# Nanobody mutations against a Pseudomonas phage tail assembly protein

The target is a phage tail assembly protein from Pseudomonas, or possibly one domain of it. The site combines helical surfaces with loops near both ends of the chain.

Target sequence: MPQDINKIPEWLTITADSATIKLSKIVKVNQIETDQLTMRSPTVREVRAATKAAPDDEEQSEMILFASLTDAGQNDLGELSVRDYKRLQAAYFRLVREDRV

Starting nanobody (VHH): DVQLVESGGGLVQAGGSLRLSCAASGFTDVLDIDYWGRQAPGKGREWVSGIFAGRSFTAYASSVKGRFTISRDNAKNTLYLQMNNLKPEDTALYYCARRVIGSGVKTYWGQGTQVTVSS

Predicted structure:
């Protein structure tokens, strides 16, 4: 289901520099059980590096980027539920979108 | 020369439908996100919908959820907004925007197309 583009969901806390994403269930990330992830706001260099690492595979380049921004392994992110992975996408969208005029 | 050109606006009665198009040309940088936004008279701008490049993620304002659908035809380099069950409060100038990544991040804006929904 699409997220409300103009509102911050209850499971998301966002600042200028990062987003903290509450997950819908406990998962194991970096060998530690957690129910949240923190995503840094990306730099241009980071987005370009992820694109270069998988230039013909936009899904793989996104996974590489999200793994870097959350300090998580790609395999750990690959085990998230679709619901929780969509929470990461919504967080990224809010960190990078143009917020005003 | 990069360009975004909206079309498909007009006058429609409440309950009607319109399909907006945003034709993109001249872009060589990597597409990150395409958006539709709107601005009603005397109000601030709001984002209506967004779609990631090739990632299948879409987002909508709650006021349009279930009524509007964003899509993109990559072969035609054209972004669409299908608007169904239009309401008078949907009256606004609708504009597209494209965020791209090249030597830096840049967002380009179209000039907009007017949608007017009468009672």
């Amino acid at each position: 289901m699409p997220q409300d583009i103009n509102k911050i969901p209850e499971w998301l806390t966002i600042t200028a520099d990062s987003a903290t994403i509450k997950l819908s269930k406990i998962v194991k990330v970096n060998q530690i059980e957690t129910d949240q992830l923190t995503m840094r706001s990306p730099t241009v260099r980071e987005v370009r590096a992820a694109t270069k690492a998988a230039p013909d595979d936009e899904e793989q380049s996104e996974m590489i980027l999200f793994a870097s921004l959350t300090d998580a392994g790609q395999n750990d992110l690959g085990e998230l539920s679709v619901r929780d992975y969509k929470r990461l996408q919504a967080a990224y969208f809010r960190l990078v979108r143009e917020d005003r005029v | 020369d990069v360009q975004l050109v909206e079309s498909g606006g007009g006058l429609v009665q409440a309950g009607g439908s319109l399909r907006l198009s945003c034709a993109a040309s001249g872009f060589t940088d990597v597409l990150d996100i395409d958006y539709w936004g709107r601005q009603a008279p005397g109000k601030g701008r709001e984002w209506v919908s967004g779609i990631f490049a090739g990632r299948s993620f879409t987002a909508y304002a709650s006021s349009v959820k279930g009524r509007f659908t964003i899509s993109r035809d990559n072969a035609k380099n054209t972004l669409y907004l299908q608007m169904n069950n239009l309401k008078p409060e949907d009256t606004a100038l609708y504009y597209c925007a494209r965020r791209v990544i090249g030597s830096g991040v840049k967002t380009y804006w179209g000039q907009g197309t007017q949608v007017t929904v009468s009672s």

All structures and binding effects here come from computation, not experiment. Residues are numbered sequentially along each chain, without an antibody scheme.

At the start, the binder's CDR1 and CDR2 loops gather around target F93, its CDR3 reaches target V47, R48 and V96, and its framework meets the target's terminal loops. Each step mutates the incumbent, the best design so far.

## A53K

What happens when A53K puts a lysine in CDR2?

Predicted affinity stays about the same, and the starting design remains the incumbent. The alanine only grazes target E58. Lysine could in principle pair with that acid, but the mutant's pose is too uncertain to say whether it does.

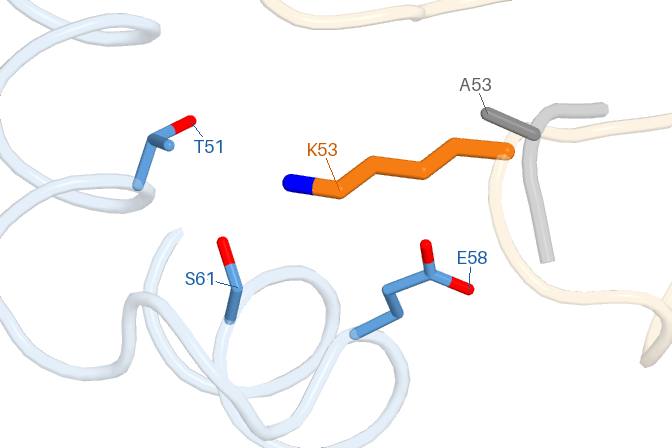
A53K with target T51, E58 and S61; the old side chain is gray, the new one orange and the target's residues blue. Only one of the repeated predictions is pictured each time, with dashes for its possible hydrogen bonds; some don't hold up in repeat predictions, and the text doesn't count them.

## G54D

How does G54D, an acid at the next CDR2 position, fare?

The modelled interaction is essentially unchanged, so glycine stays. Glycine lightly brushes target E58, whereas aspartate forms a salt bridge with target R48 in a different binding pose. The new arrangement brings no net advantage.

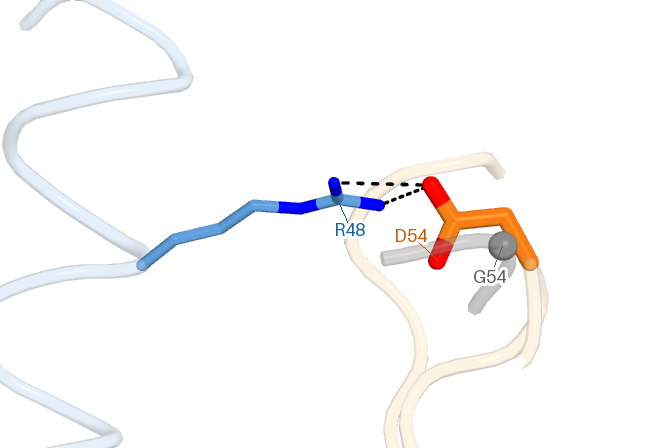
G54D with target R48, the old binder laid onto the new pose.

## Y35S

What does Y35S do in CDR1?

Predicted affinity falls, and tyrosine is kept. Its ring rests against target F93 and R97, a surface that serine is probably too small to cover. The mutant has no reliable pose to confirm this.

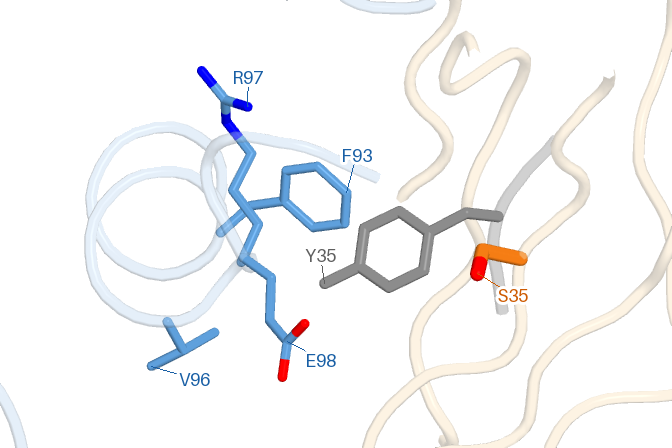
Y35S with target F93, V96, R97 and E98.

## I33A

How does the design respond to I33A, also in CDR1?

It is predicted to bind more weakly, so isoleucine stays. That side chain lies against target F93. The mutant's placement is uncertain, but trimming to a methyl group plausibly sacrifices hydrophobic contact with the ring.

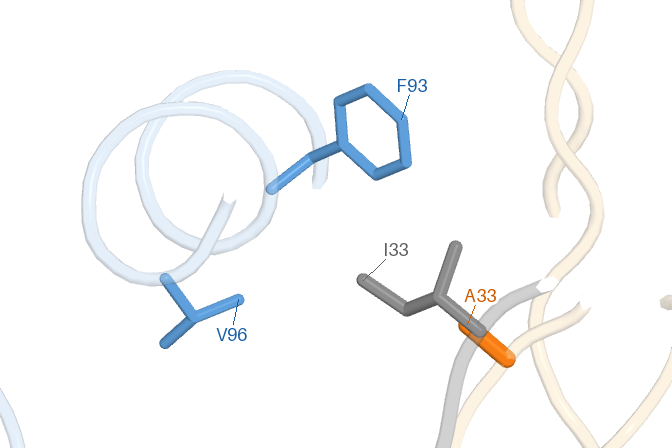
I33A with target F93 and V96.

## A53R

What about A53R, an arginine in CDR2?

Predicted affinity holds roughly level, leaving the incumbent in place. Alanine has only marginal contact with target E58, and the arginine variant cannot be placed with confidence. As with lysine, a positive charge near an acid is not enough.

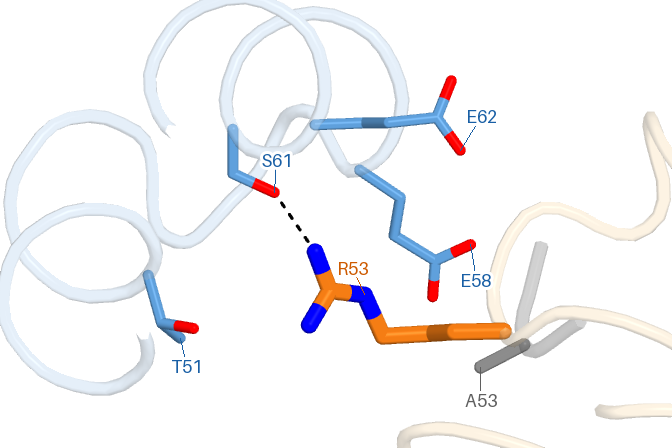
A53R with target T51, E58, S61 and E62.

## V30K

What follows when V30K brings lysine into CDR1?

The modelled interaction gets stronger, and V30K is carried forward. Valine has no consistent contact with the target, while lysine lies against target T51 and hydrogen-bonds to the backbone of target P55. Its longer reach and polar tip probably help. Binder F52 also gains contact with target E62.

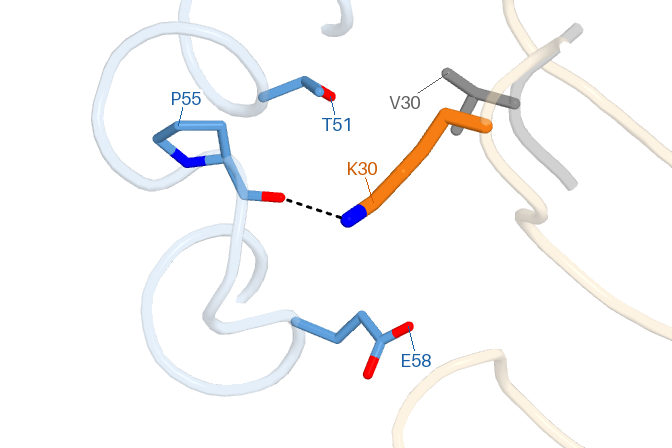
V30K with target T51, P55 and E58.

## G102A

What does G102A, an added methyl group in CDR3, change?

Predicted affinity rises sharply, and the mutation joins V30K in the incumbent. Alanine keeps glycine's backbone hydrogen bond to target R48 and adds packing against target V47 and R48. The methyl probably fills available space and may also stiffen the loop.

Contacts shift elsewhere too. Binder L31 engages target E58 and S61, while binder K30, D32 and W47 lose hydrogen bonds, so the effect may not be purely local.

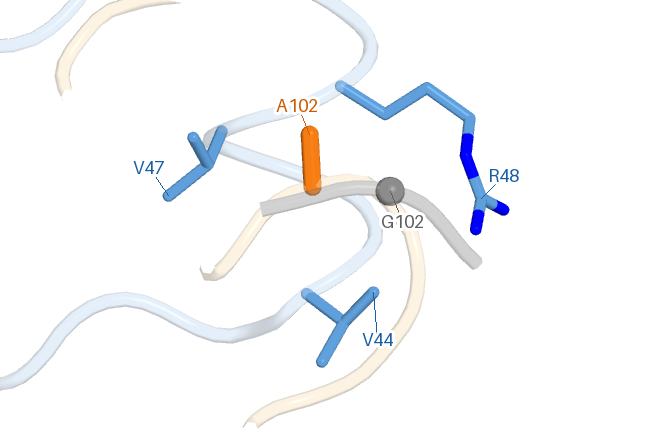
G102A with target V44, V47 and R48, the old binder laid onto the new pose.

## A59D

How does A59D, a negative charge in CDR2, affect the design?

The modelled interaction gets weaker, and alanine is retained. In the incumbent it nestles among target Q3, I5 and F93. Aspartate keeps only I5 of these and forms a salt bridge with target R94, while binder F57 loses target Q3. Placing a charge in this largely nonpolar spot probably costs more than the bridge returns.

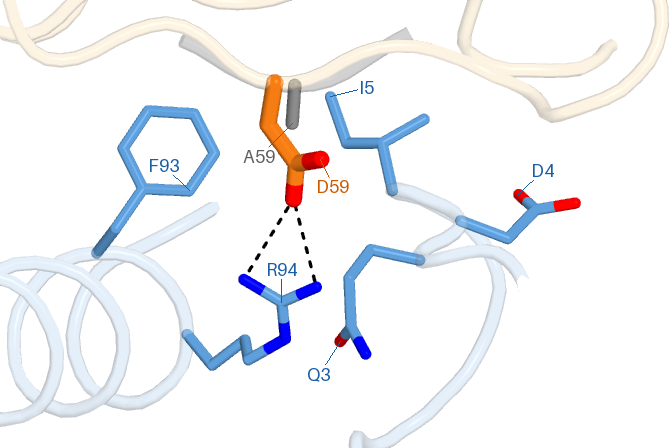
A59D with target Q3, I5, F93 and R94.

## A102M

What comes of lengthening a CDR3 side chain with A102M?

The mutant is predicted to bind about as tightly, so alanine stays. Methionine preserves the contacts with target V47 and R48 and reaches target T51, while binder L31 loses target S61. There seems to be room for bulk here, but little reward.

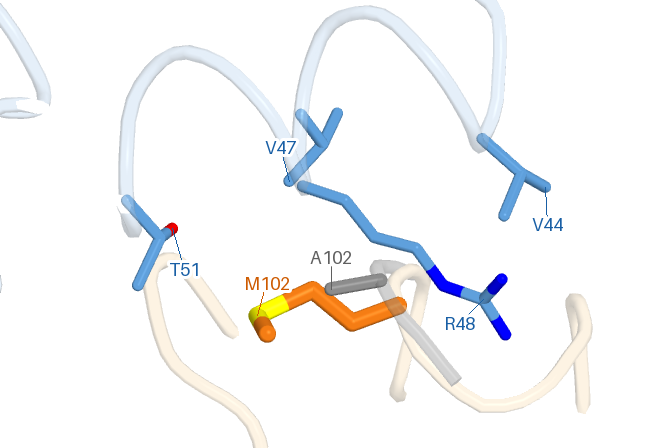
A102M with target V44, V47, R48 and T51.

## F57M

What happens when F57M swaps a CDR2 ring for a flexible chain?

Predicted affinity falls steeply, and phenylalanine is kept. Both side chains touch target Q3, Q89, A90 and F93, so the contact partners do not explain the drop. Elsewhere, binder K30 regains its bond to target P55 and binder L31 loses target S61. A flat, rigid ring may simply fit this surface more closely.

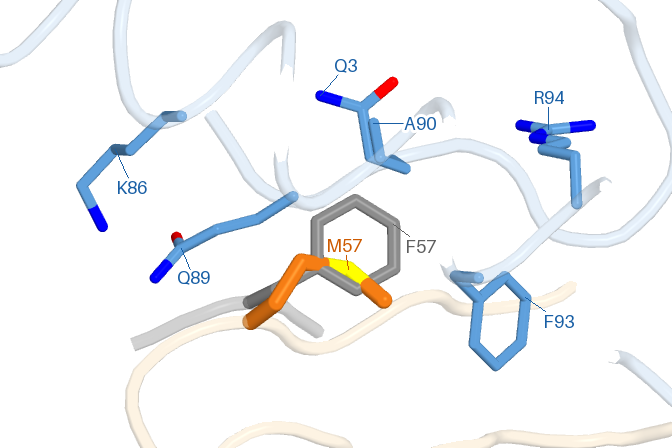
F57M with target Q3, Q89, A90 and F93.

## A59T

How does threonine fare in CDR2 with A59T?

This variant is predicted to bind more weakly and is set aside. Threonine retains alanine's contacts with target I5 and F93 but loses target Q3. Binder F57 and Y60 also lose contacts with the target's N-terminal loop, although binder W47 and S62 gain hydrogen bonds there. Like aspartate, threonine may be too large or polar to let that loop settle as before.

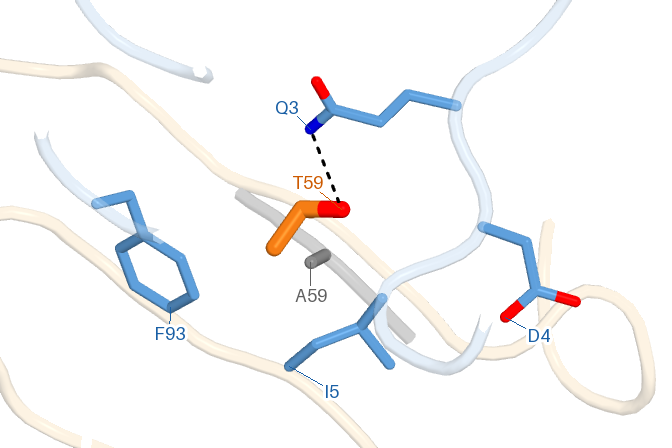
A59T with target Q3, D4, I5 and F93.

## F52L

What does F52L, leucine in place of a CDR2 ring, do?

The design is predicted to bind more tightly and becomes the incumbent. Phenylalanine contacts target E62, F66 and Y92, whereas leucine sits against target Q89, Y92 and F93. The smaller, branched side chain may suit that helical face better. Binder L31 also trades packing against target E58 for target V47, and gains a backbone hydrogen bond to target Y92.

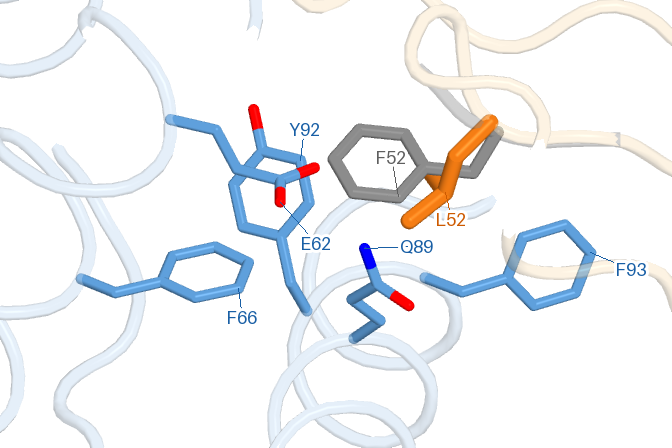
F52L with target E62, F66, Q89, Y92 and F93.

## G54S

What is the effect of G54S, which adds a hydroxyl side chain to CDR2?

Predicted affinity rises, and G54S is carried forward. Glycine only skims target E59 in this incumbent. Serine packs against it and hydrogen-bonds to target E62 and Q89, while binder R55 gains a salt bridge with target E59. This polar network appears to outweigh the contacts lost by binder K30 and L31.

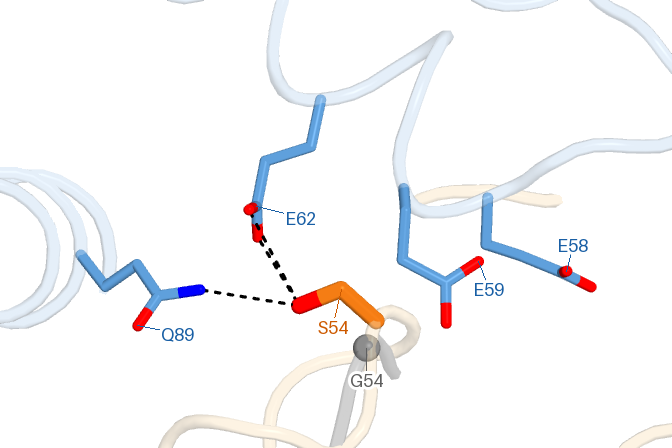
G54S with target E58, E59, E62 and Q89.

## A102Y

How does CDR3 respond to an aromatic ring with A102Y?

The modelled interaction is much the same, and alanine remains. Tyrosine keeps the backbone bond and packing with target R48 but exchanges target V47 for T51, while binder I101 picks up target V44. As with methionine, extra size seems to be tolerated without adding anything.

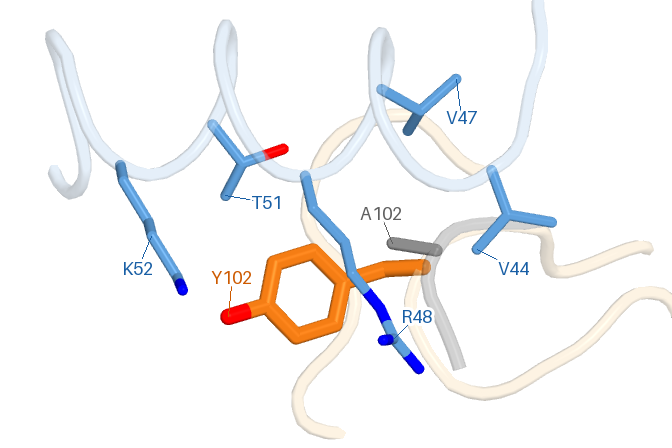
A102Y with target V44, V47, R48, T51 and K52.

## S54K

What happens when S54K places a positive charge in CDR2?

The mutant is predicted to bind far more weakly, so serine stays. Lysine touches target E58 but gives up serine's contacts with target E59, E62 and Q89. The salt bridge from binder R55 to target E59 also disappears. Even on this acidic patch, a short side chain's hydrogen-bond geometry seems to matter more than complementary charge.

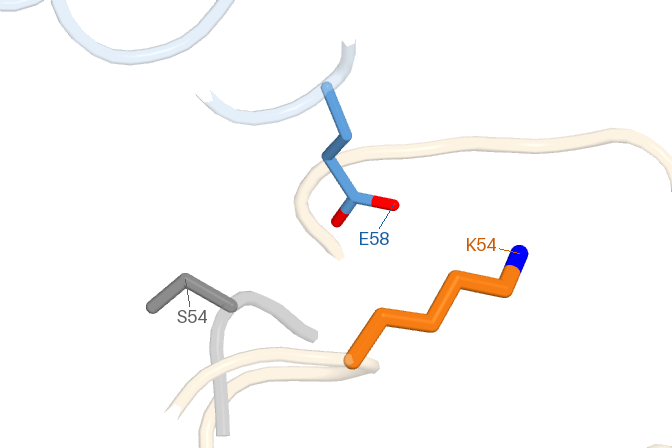
S54K with target E58, the old binder laid onto the new pose.

## A53N

What does the amide introduced by A53N do in CDR2?

Predicted affinity falls, and the incumbent is unchanged. Asparagine, like alanine, hardly reaches target E58. However, neighboring binder S54 loses its packing with target E59 and its hydrogen bond to target Q89. That disturbance may explain the decline, despite new contacts from binder L31 and Y35.

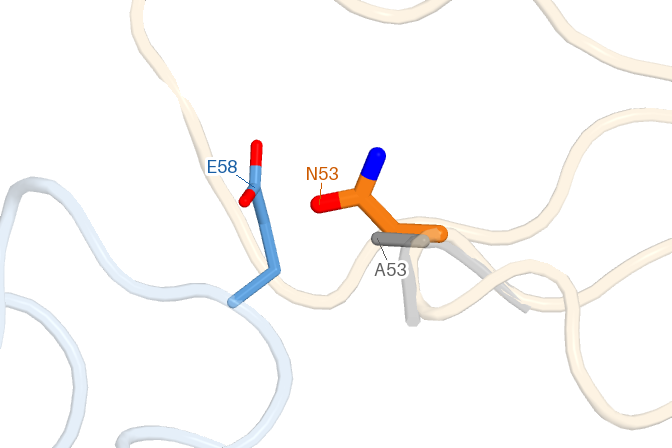
A53N with target E58.

## R99Y

How does R99Y, a ring in place of a CDR3 charge, turn out?

The modelled interaction gets much weaker, and arginine is retained. Arginine hydrogen-bonds to the backbone of target V96, lies along target R97 and E98, and forms a salt bridge with the latter. Tyrosine makes only glancing contact with target V96 and E98, and binder Y35 and W47 lose target E98 too. Arginine probably holds the target's C-terminal loop where other binder residues can reach it.

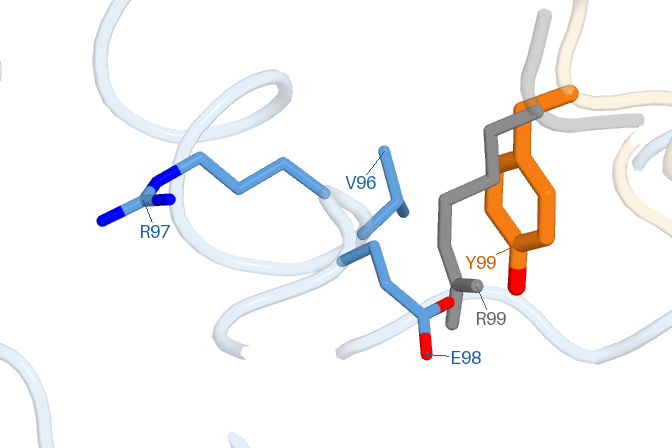
R99Y with target V96, R97 and E98.

## V30K/F52L/G54S/G102A

Which design ranks best overall?

The nanobody carrying V30K/F52L/G54S/G102A does. It is predicted to bind far more tightly than the start, and its interface is modelled with confidence.

Final sequence: DVQLVESGGGLVQAGGSLRLSCAASGFTDKLDIDYWGRQAPGKGREWVSGILASRSFTAYASSVKGRFTISRDNAKNTLYLQMNNLKPEDTALYYCARRVIASGVKTYWGQGTQVTVSS

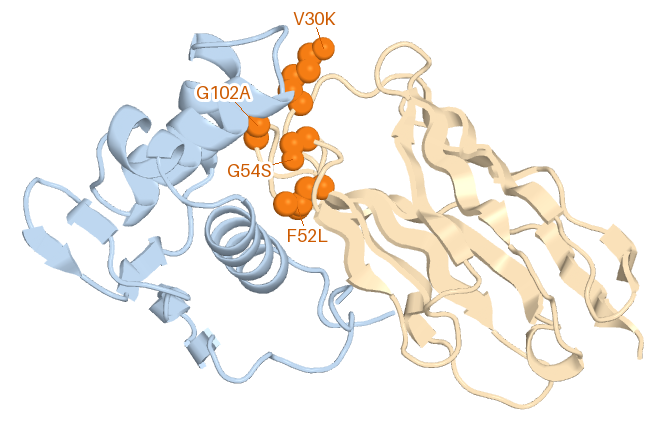
The whole final complex, with the target pale blue, the binder pale orange and the side chains that differ from the start as orange spheres.

## What does this target want from a binder?

The predictions favor a closely fitted hydrophobic cluster around target F93. On the binder, that means isoleucine at 33, aromatic rings at 35 and 57, leucine over phenylalanine at 52, and a small alanine at 59 beside the target's N-terminal loop.

Around that cluster, they favor binder R99 pairing with target E98, a small hydrogen-bonding serine at binder 54 facing target E62 and Q89, and a long lysine at binder 30 reaching target T51. At binder 102, alanine is much preferred to glycine against target V47 and R48, and methionine or tyrosine adds no clear benefit.

The predictions weigh most heavily against F57M, S54K and R99Y. They also disfavor cutting back binder I33 or Y35, putting aspartate or threonine at binder 59, and placing asparagine at binder 53. An opposite charge nearby is not sufficient reason for a mutation: the favored side chains fit their space and leave their neighbors' key contacts intact.